# Mutating a nanobody against a GIY-YIG nuclease family protein

The target is a GIY-YIG nuclease family protein from Rhodobacterales.

Target sequence: MIDKRTARAAYKEAPDRWVIYAARTGGQCWVGATPNLHAAENRLTFQLKMKSCTVPGMQTAHDGNLTVEALEELDATLGPLARQDAVKSLRAAWAERLGATAMTR

Starting nanobody, numbered sequentially along the chain: QVQLQESGGGSVQAGGSLRLSCVASGSLFNIVFLDWYRQAPGKQRELVAGITRQGITTYGDFVKGRFTISRDNAKNTVYLQMDSLKPEDTAVYYCAASELTESFELYRYWGHGTQVTVSS

Predicted structure:
Amino acid sequence: MIDKRTARAAYKEAPDRWVIYAARTGGQCWVGATPNLHAAENRLTFQLKMKSCTVPGMQTAHDGNLTVEALEELDATLGPLARQDAVKSLRAAWAERLGATAMTR
Amino acid sequence: QVQLQESGGGSVQAGGSLRLSCVASGSLFNIVFLDWYRQAPGKQRELVAGITRQGITTYGDFVKGRFTISRDNAKNTVYLQMDSLKPEDTAVYYCAASELTESFELYRYWGHGTQVTVSS
Repeated sequence: MIDKRTARAAYKEAPDRWVIYAARTGGQCWVGATPNLHAAENRLTFQLKMKSCTVPGMQTAHDGNLTVEALEELDATLGPLARQDAVKSLRAAWAERLGATAMTR
Repeated sequence: QVQLQESGGGSVQAGGSLRLSCVASGSLFNIVFLDWYRQAPGKQRELVAGITRQGITTYGDFVKGRFTISRDNAKNTVYLQMDSLKPEDTAVYYCAASELTESFELYRYWGHGTQVTVSS
């Protein structure tokens, strides 16, 4: 359950909070990274509804339900290049741990 | 460099409990995963439980709620509480730490292991 005291920041112009996340639909799992988890969830939900999702295998697997959850927050002090490298490694590590497909975006 | 010291292993009857500890020392700044693995004779090493520095936990399917991983950040110690132990839990249990290096590659350090033996 998201703490209500942080919902206002996440709602309007939440600062970037890079996370590794899991998206699940149709019994399959994908691991991605995003600066805004709610925005990523909204985008995937919309794309799946409009049958325009380009995440490999996700549209085909979609069963009408999508869950998205954070797995890990990245160190907020990382610069952009360091963050990009950390995302690549952590996304791959999480995908391996969960038996999931790593998203390239 | 990271140093890991396990303790708390031993022999126990089936249905019993043990608490394993792993003290991590050295540069923990970049450690992203702290895990317990186990290896029984003739078997592959397998993940038992892991915890991230944010406290996110992962468990092997065989655990089925019997084990609990936790950490004490003040002591740099990770615990594995093992309840309802079965003979098939007999193995050497290893603490492992995964470092995200300065080149942003994952590198894993291992402890020496602690024996857990569960008798019928």

Nothing here is measured at the bench: structures and effects on binding are all computed predictions.

## Around the target's helix, from Ser89 to Leu98

Round 1 makes the mutation Thr58→Gln in the binder's CDR2, where threonine only grazes the target's Trp94 and Arg97. The prediction is no gain, no loss. The longer glutamine reaches target Leu98, but a new contact need not bring a net benefit. The starting design remains the parent sequence, the best so far and the basis for the next mutation.

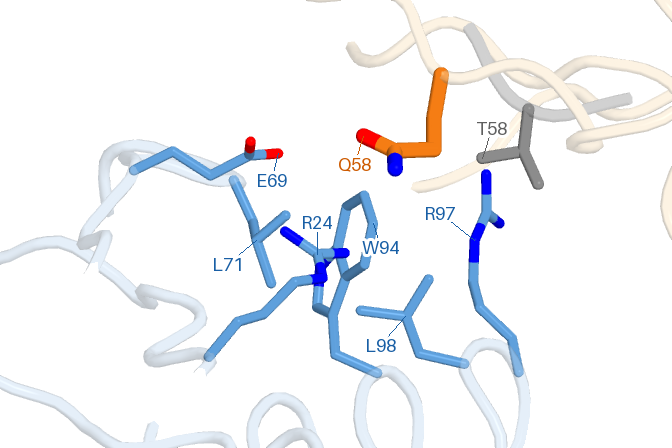
Thr58→Gln, with the old side chain in gray, the new one in orange, and target residues including Trp94, Arg97 and Leu98 in blue. Here and below, any dashes link polar atoms that lie close in one sampled model; only those that persist from model to model count as bonds in the text.

Round 2 tries Glu102→Asp in CDR3, at a position with no lasting target contact. This form of the binder is expected to grip just as tightly, and the parent sequence stays. Aspartate keeps the charge and likewise finds no partner, while elsewhere binder Thr58 settles against target Trp94.

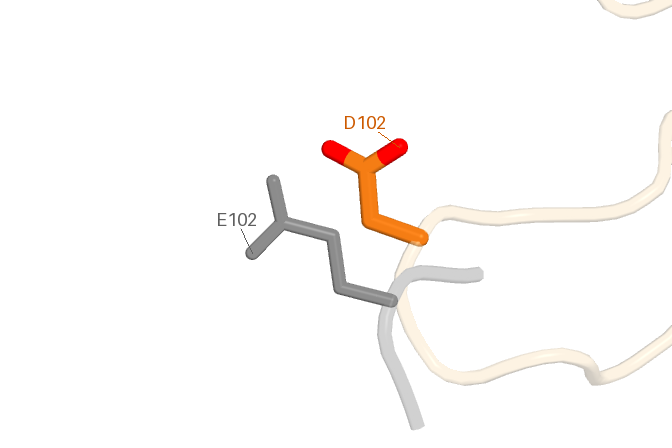
Glu102→Asp, with no target residue near enough to draw.

Round 3 brings Phe33→Ile in CDR1, replacing a ring that lies against the target's Ala93, Trp94 and Arg97. It would seem that this leaves predicted affinity lower, so it is discarded. The variant cannot be placed on the target with confidence, leaving no new contacts to read. A branched side chain probably cannot cover this patch as a flat ring does.

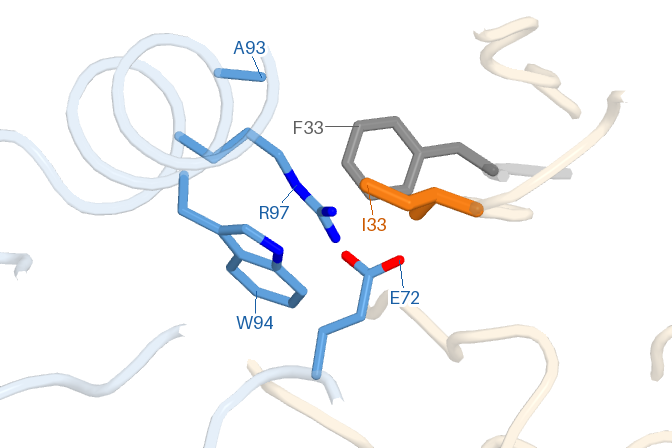
Phe33→Ile beside target Ala93, Trp94 and Arg97.

Round 4 tests Glu105→Met in CDR3, where glutamate just brushes target Ser89. In the model, the variant performs on par with the parent sequence and is not kept. Methionine makes the same faint contact, which suggests that the negative charge matters little.

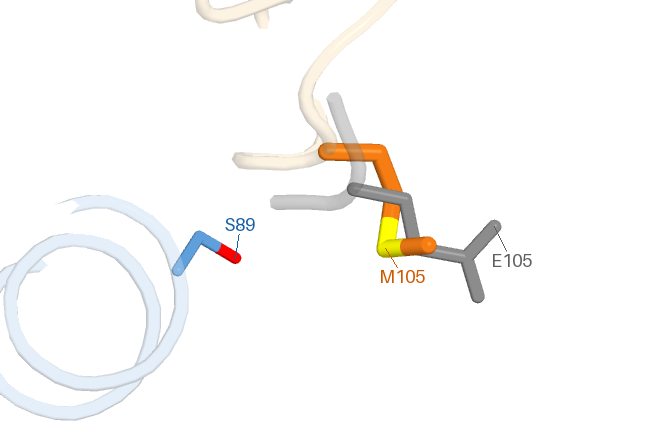
Glu105→Met beside target Ser89.

Round 5 changes the same lightly engaged residue with Glu105→Asn. Again there is no computed gain or loss, and glutamate stays. Asparagine also skims target Ser89. With acidic, nonpolar and neutral polar side chains faring alike, this position probably faces mostly solvent.

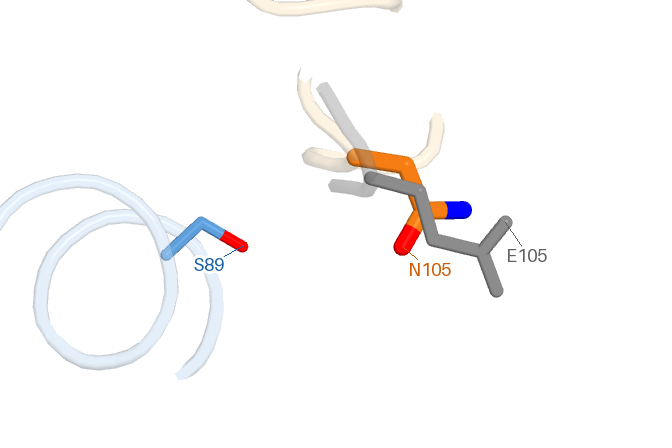
Glu105→Asn beside target Ser89.

Round 6 introduces Gly50→Asp in CDR2, where glycine makes marginal contact with target Arg97. This form is predicted to grip less tightly and is dropped. No reliable bound arrangement emerges. An acid near an arginine looks attractive on paper, but there may be no room for it, or it may repel the binder's Asp35, which already pairs with that arginine.

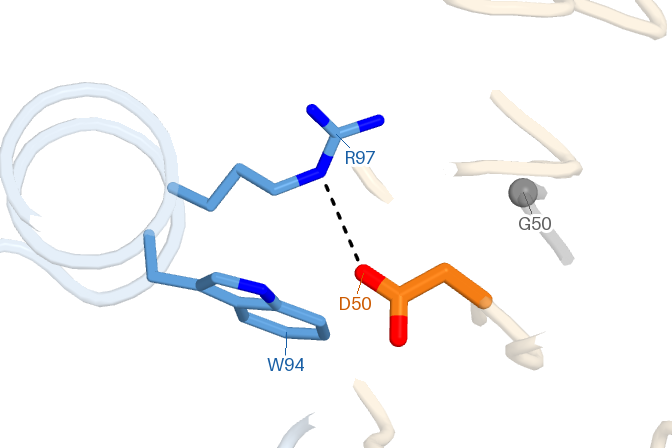
Gly50→Asp near target Trp94 and Arg97.

Round 7 makes Asp35→Ser in CDR1, changing the residue that forms a salt bridge with target Arg97. The mutation appears to leave modelled affinity lower, so aspartate stays. The variant's placement is uncertain, but serine is short and uncharged, making the loss of the ion pair the likely cause.

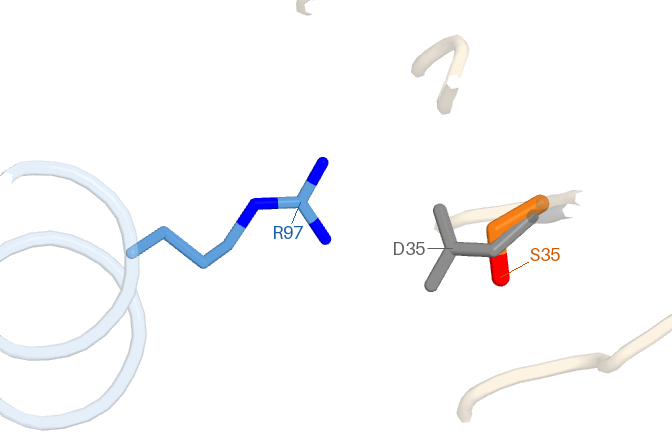
Asp35→Ser, laid onto the parent sequence's pose, with target Arg97.

## The target's strand and the neighbouring helix

Round 8 tries Gln54→Trp in CDR2, where glutamine hydrogen-bonds to the backbone of target Glu73. The variant is predicted to perform better than the parent sequence and takes its place. Tryptophan lies against the target's Glu72 and Glu73. Glutamates have nonpolar carbons beneath their charged tips, and covering these may be what helps.

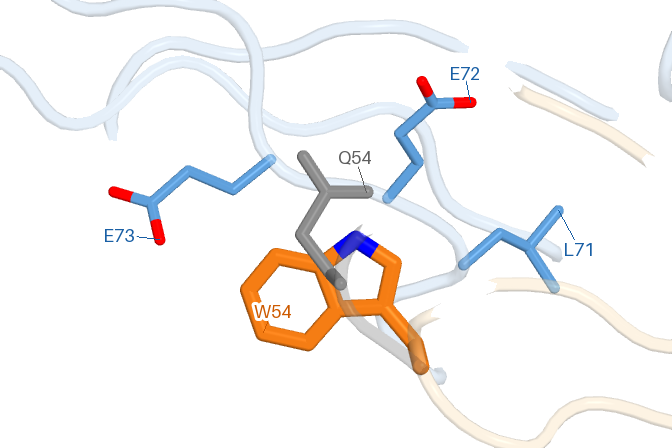
Gln54→Trp beside target Leu71, Glu72 and Glu73.

Round 9 adds Val32→Phe in CDR1, where valine rests on target Leu90. This variant is one to drop, with far worse predicted binding. The model finds no convincing way to seat it. Both side chains are hydrophobic, so the probable trouble is a ring too large for the space that valine fills.

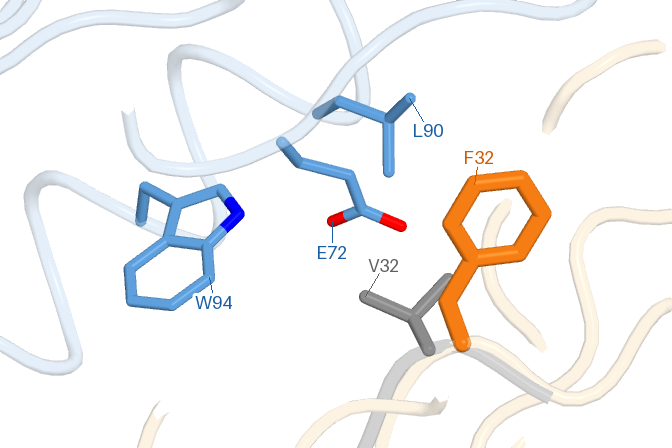
Val32→Phe among target Glu72, Leu90 and Trp94.

Round 10 tests Leu106→Ile in CDR3, where leucine sits against target Ala93. The isoleucine form is expected to hold the target just as tightly and is not adopted. It keeps that contact and adds target Ser89, while binder Thr58 trades packing against target Arg97 for a hydrogen bond to it. Either aliphatic shape seems adequate.

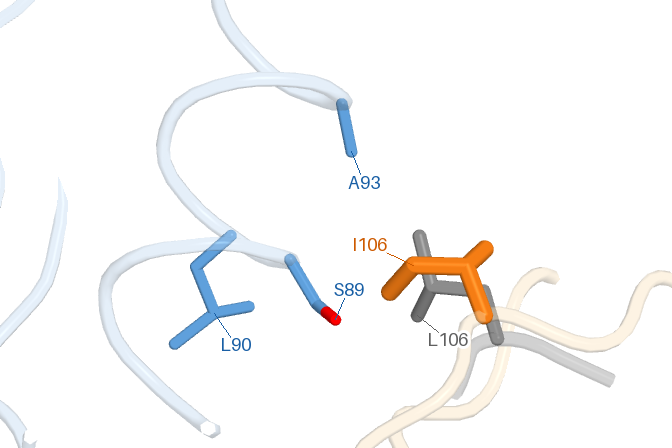
Leu106→Ile near target Ser89, Leu90 and Ala93.

Round 11 makes Phe33→Val, returning to the ring that covers target Ala93, Trp94 and Arg97. Computed affinity comes out far lower, and phenylalanine stays. There is no trustworthy complex to inspect. Taken with the isoleucine result, this suggests that the patch needs a broad aromatic surface that smaller, β-branched residues cannot supply.

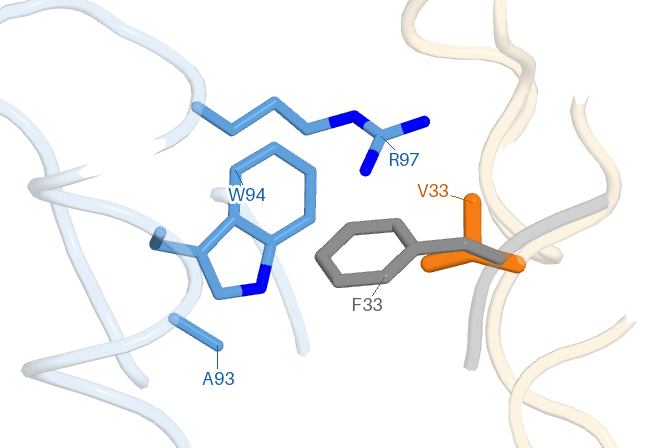
Phe33→Val, overlaid on the parent sequence's pose, with target Ala93, Trp94 and Arg97.

Round 12 introduces Thr52→Gly in CDR2, where threonine presses against target Trp94. In the prediction, the variant performs far better than the parent sequence, so Gly52 is carried forward with Trp54. Glycine hardly touches target Trp94, and the contacts alone do not explain the gain. Removing the side chain may relieve crowding or let the loop take a better-fitting backbone shape.

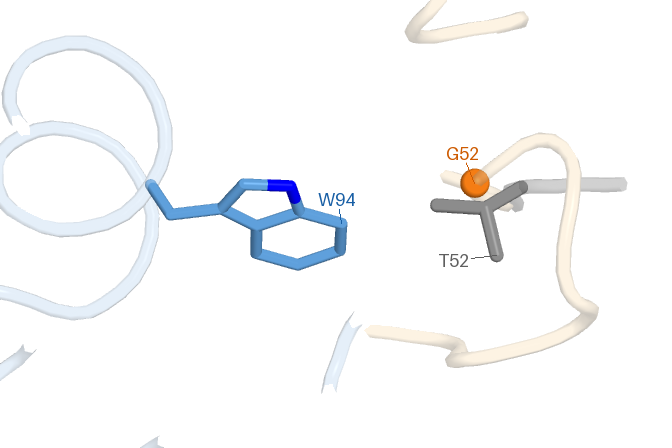
Thr52→Gly beside target Trp94.

Round 13 tries Asp35→Lys at the binder's salt bridge to target Arg97. The variant is dropped, as it is predicted to bind far worse. Its bound position is unresolved, but lysine would set one positive charge against another. Since removing and reversing the charge both hurt, the acid itself probably matters.

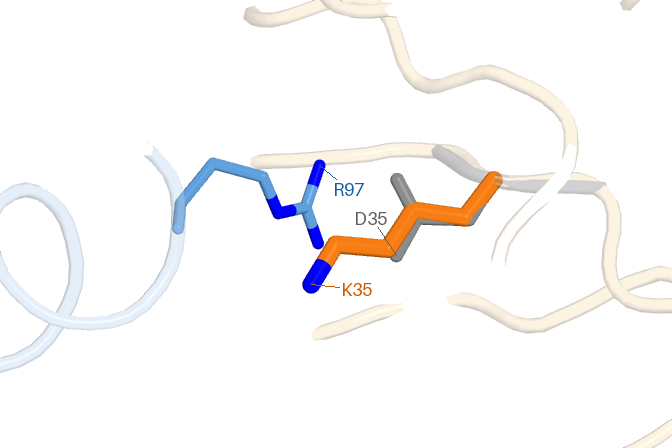
Asp35→Lys, superimposed on the parent sequence's pose, with target Arg97.

## The target's Asp75

Round 14 makes Phe29→Val in CDR1, where the ring has only glancing contact with target Asp75. The valine form grips just as tightly in the model, and the parent sequence is unchanged. Valine has no consistent partner. Elsewhere, binder Trp54 picks up target Ala70 and Leu71, while binder Leu47 loses target Arg97. The same substitution is very costly at binder position 33, so a ring's value seems to depend on what it covers.

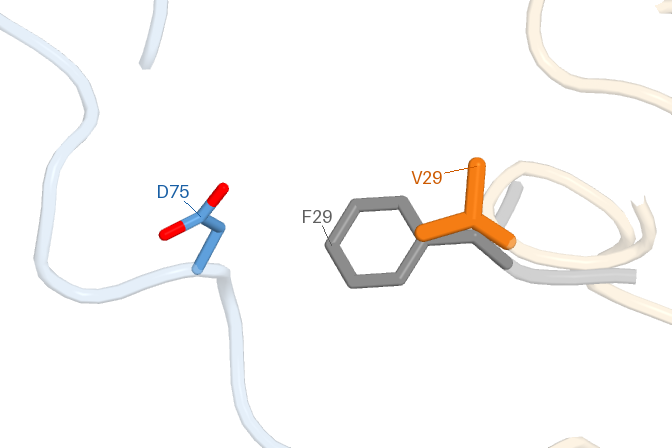
Phe29→Val near target Asp75.

## The binder's CDR2 tip and CDR3 base

Round 15 tests Gly52→Trp, where glycine lies just within reach of target Trp94. This would seem to leave predicted affinity far lower, and glycine is retained. No dependable binding geometry is found. The preference runs from glycine to threonine to tryptophan, worsening with size, as one would expect if space is tight.

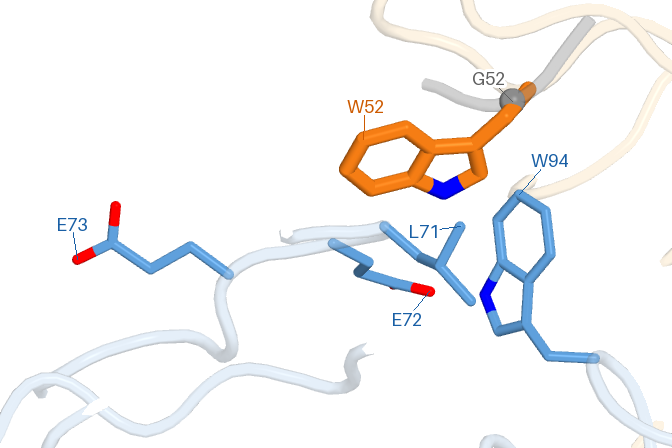
Gly52→Trp among target Leu71, Glu72, Glu73 and Trp94.

Round 16 brings Trp54→Leu. In the current parent sequence, tryptophan rests against target Glu72 and Glu73 and also hydrogen-bonds to the latter's backbone. The variant is predicted to outperform the parent sequence and replaces it. Leucine gives up the hydrogen bond but lies along the target strand from Ala70 through Glu73, and binder Ile56 gains contact with target Glu69. Nonpolar packing may explain why both replacements improve on glutamine, with the more compact leucine letting the loop fit closer.

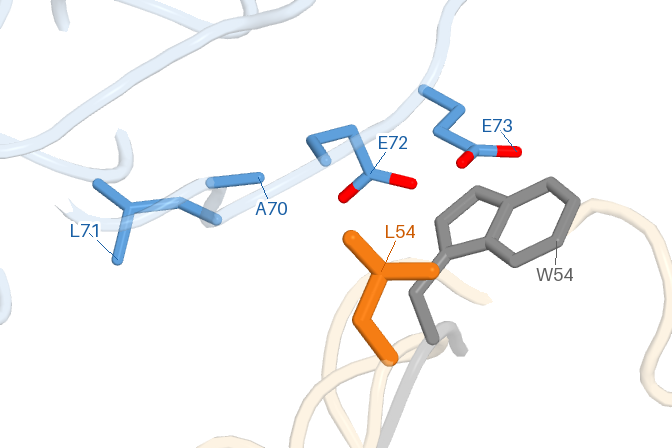
Trp54→Leu along target Ala70, Leu71, Glu72 and Glu73.

Round 17 tries Ser98→Thr in CDR3, where serine has no stable contact with the target. The variant shows neither gain nor loss in predicted binding, so serine stays. Threonine is equally unengaged, and its extra methyl group presumably has nothing on the target to meet.

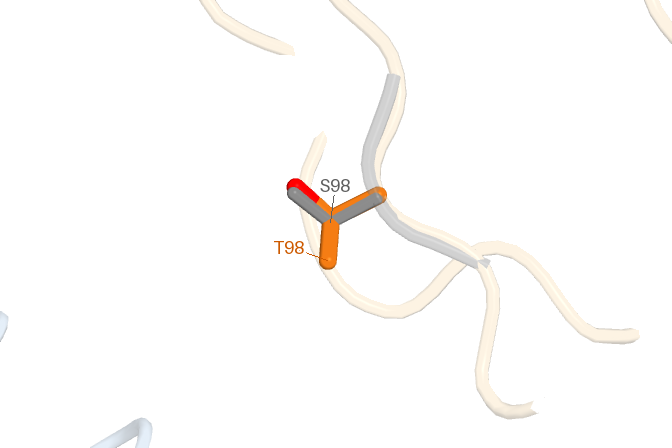
Ser98→Thr, with no target residue close enough to show.

## The whole interface

The best design carries Thr52→Gly and Gln54→Leu, the latter reached by way of tryptophan. It is predicted to bind far better than the starting nanobody, and its interface is modelled with confidence.

Final sequence: QVQLQESGGGSVQAGGSLRLSCVASGSLFNIVFLDWYRQAPGKQRELVAGIGRLGITTYGDFVKGRFTISRDNAKNTVYLQMDSLKPEDTAVYYCAASELTESFELYRYWGHGTQVTVSS

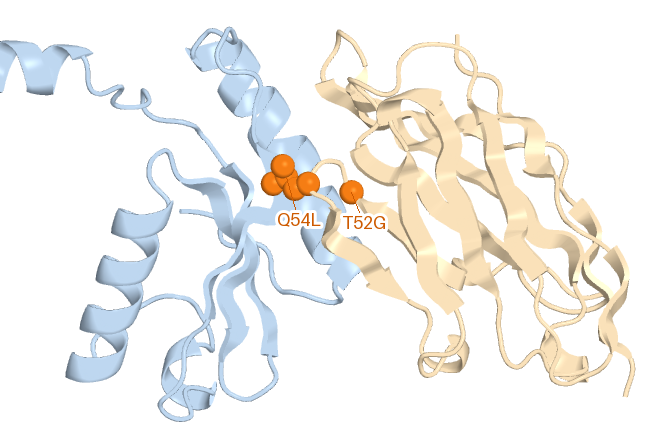
The final complex, with the target in pale blue, the binder in pale orange, and the changes at binder positions 52 and 54 as orange spheres.

Along the target's helix, the predictions favor an aromatic ring at binder position 33, over target Ala93, Trp94 and Arg97, and an acid at binder position 35 to pair with that arginine. They also favor a compact hydrophobe at binder position 32, against target Leu90, and accept leucine or isoleucine at position 106. In CDR2 they prefer glycine at position 52 and a nonpolar side chain at 54 to lie along the target's strand, leucine being the best of those tried.

Other modelled contacts are untested by mutation. Binder Phe104 nestles against target Leu78, Ala82, Asp85 and Ala86 and makes a backbone hydrogen bond to target Ser89. Binder Arg53 forms a salt bridge with target Glu72, and binder Ile56 spans target Glu69, Leu71 and Trp94. The binder's Leu47 and Leu100 meet target Arg97 and Leu90, respectively, while binder Arg108 sits near target Arg97, a possible source of repulsion.

The substitutions tried at binder positions 29, 58, 98, 102 and 105 make little predicted difference. What the predictions disfavor is bulk at 32 or 52, a smaller branched residue at 33, aspartate in place of Gly50, and loss or reversal of the negative charge at 35.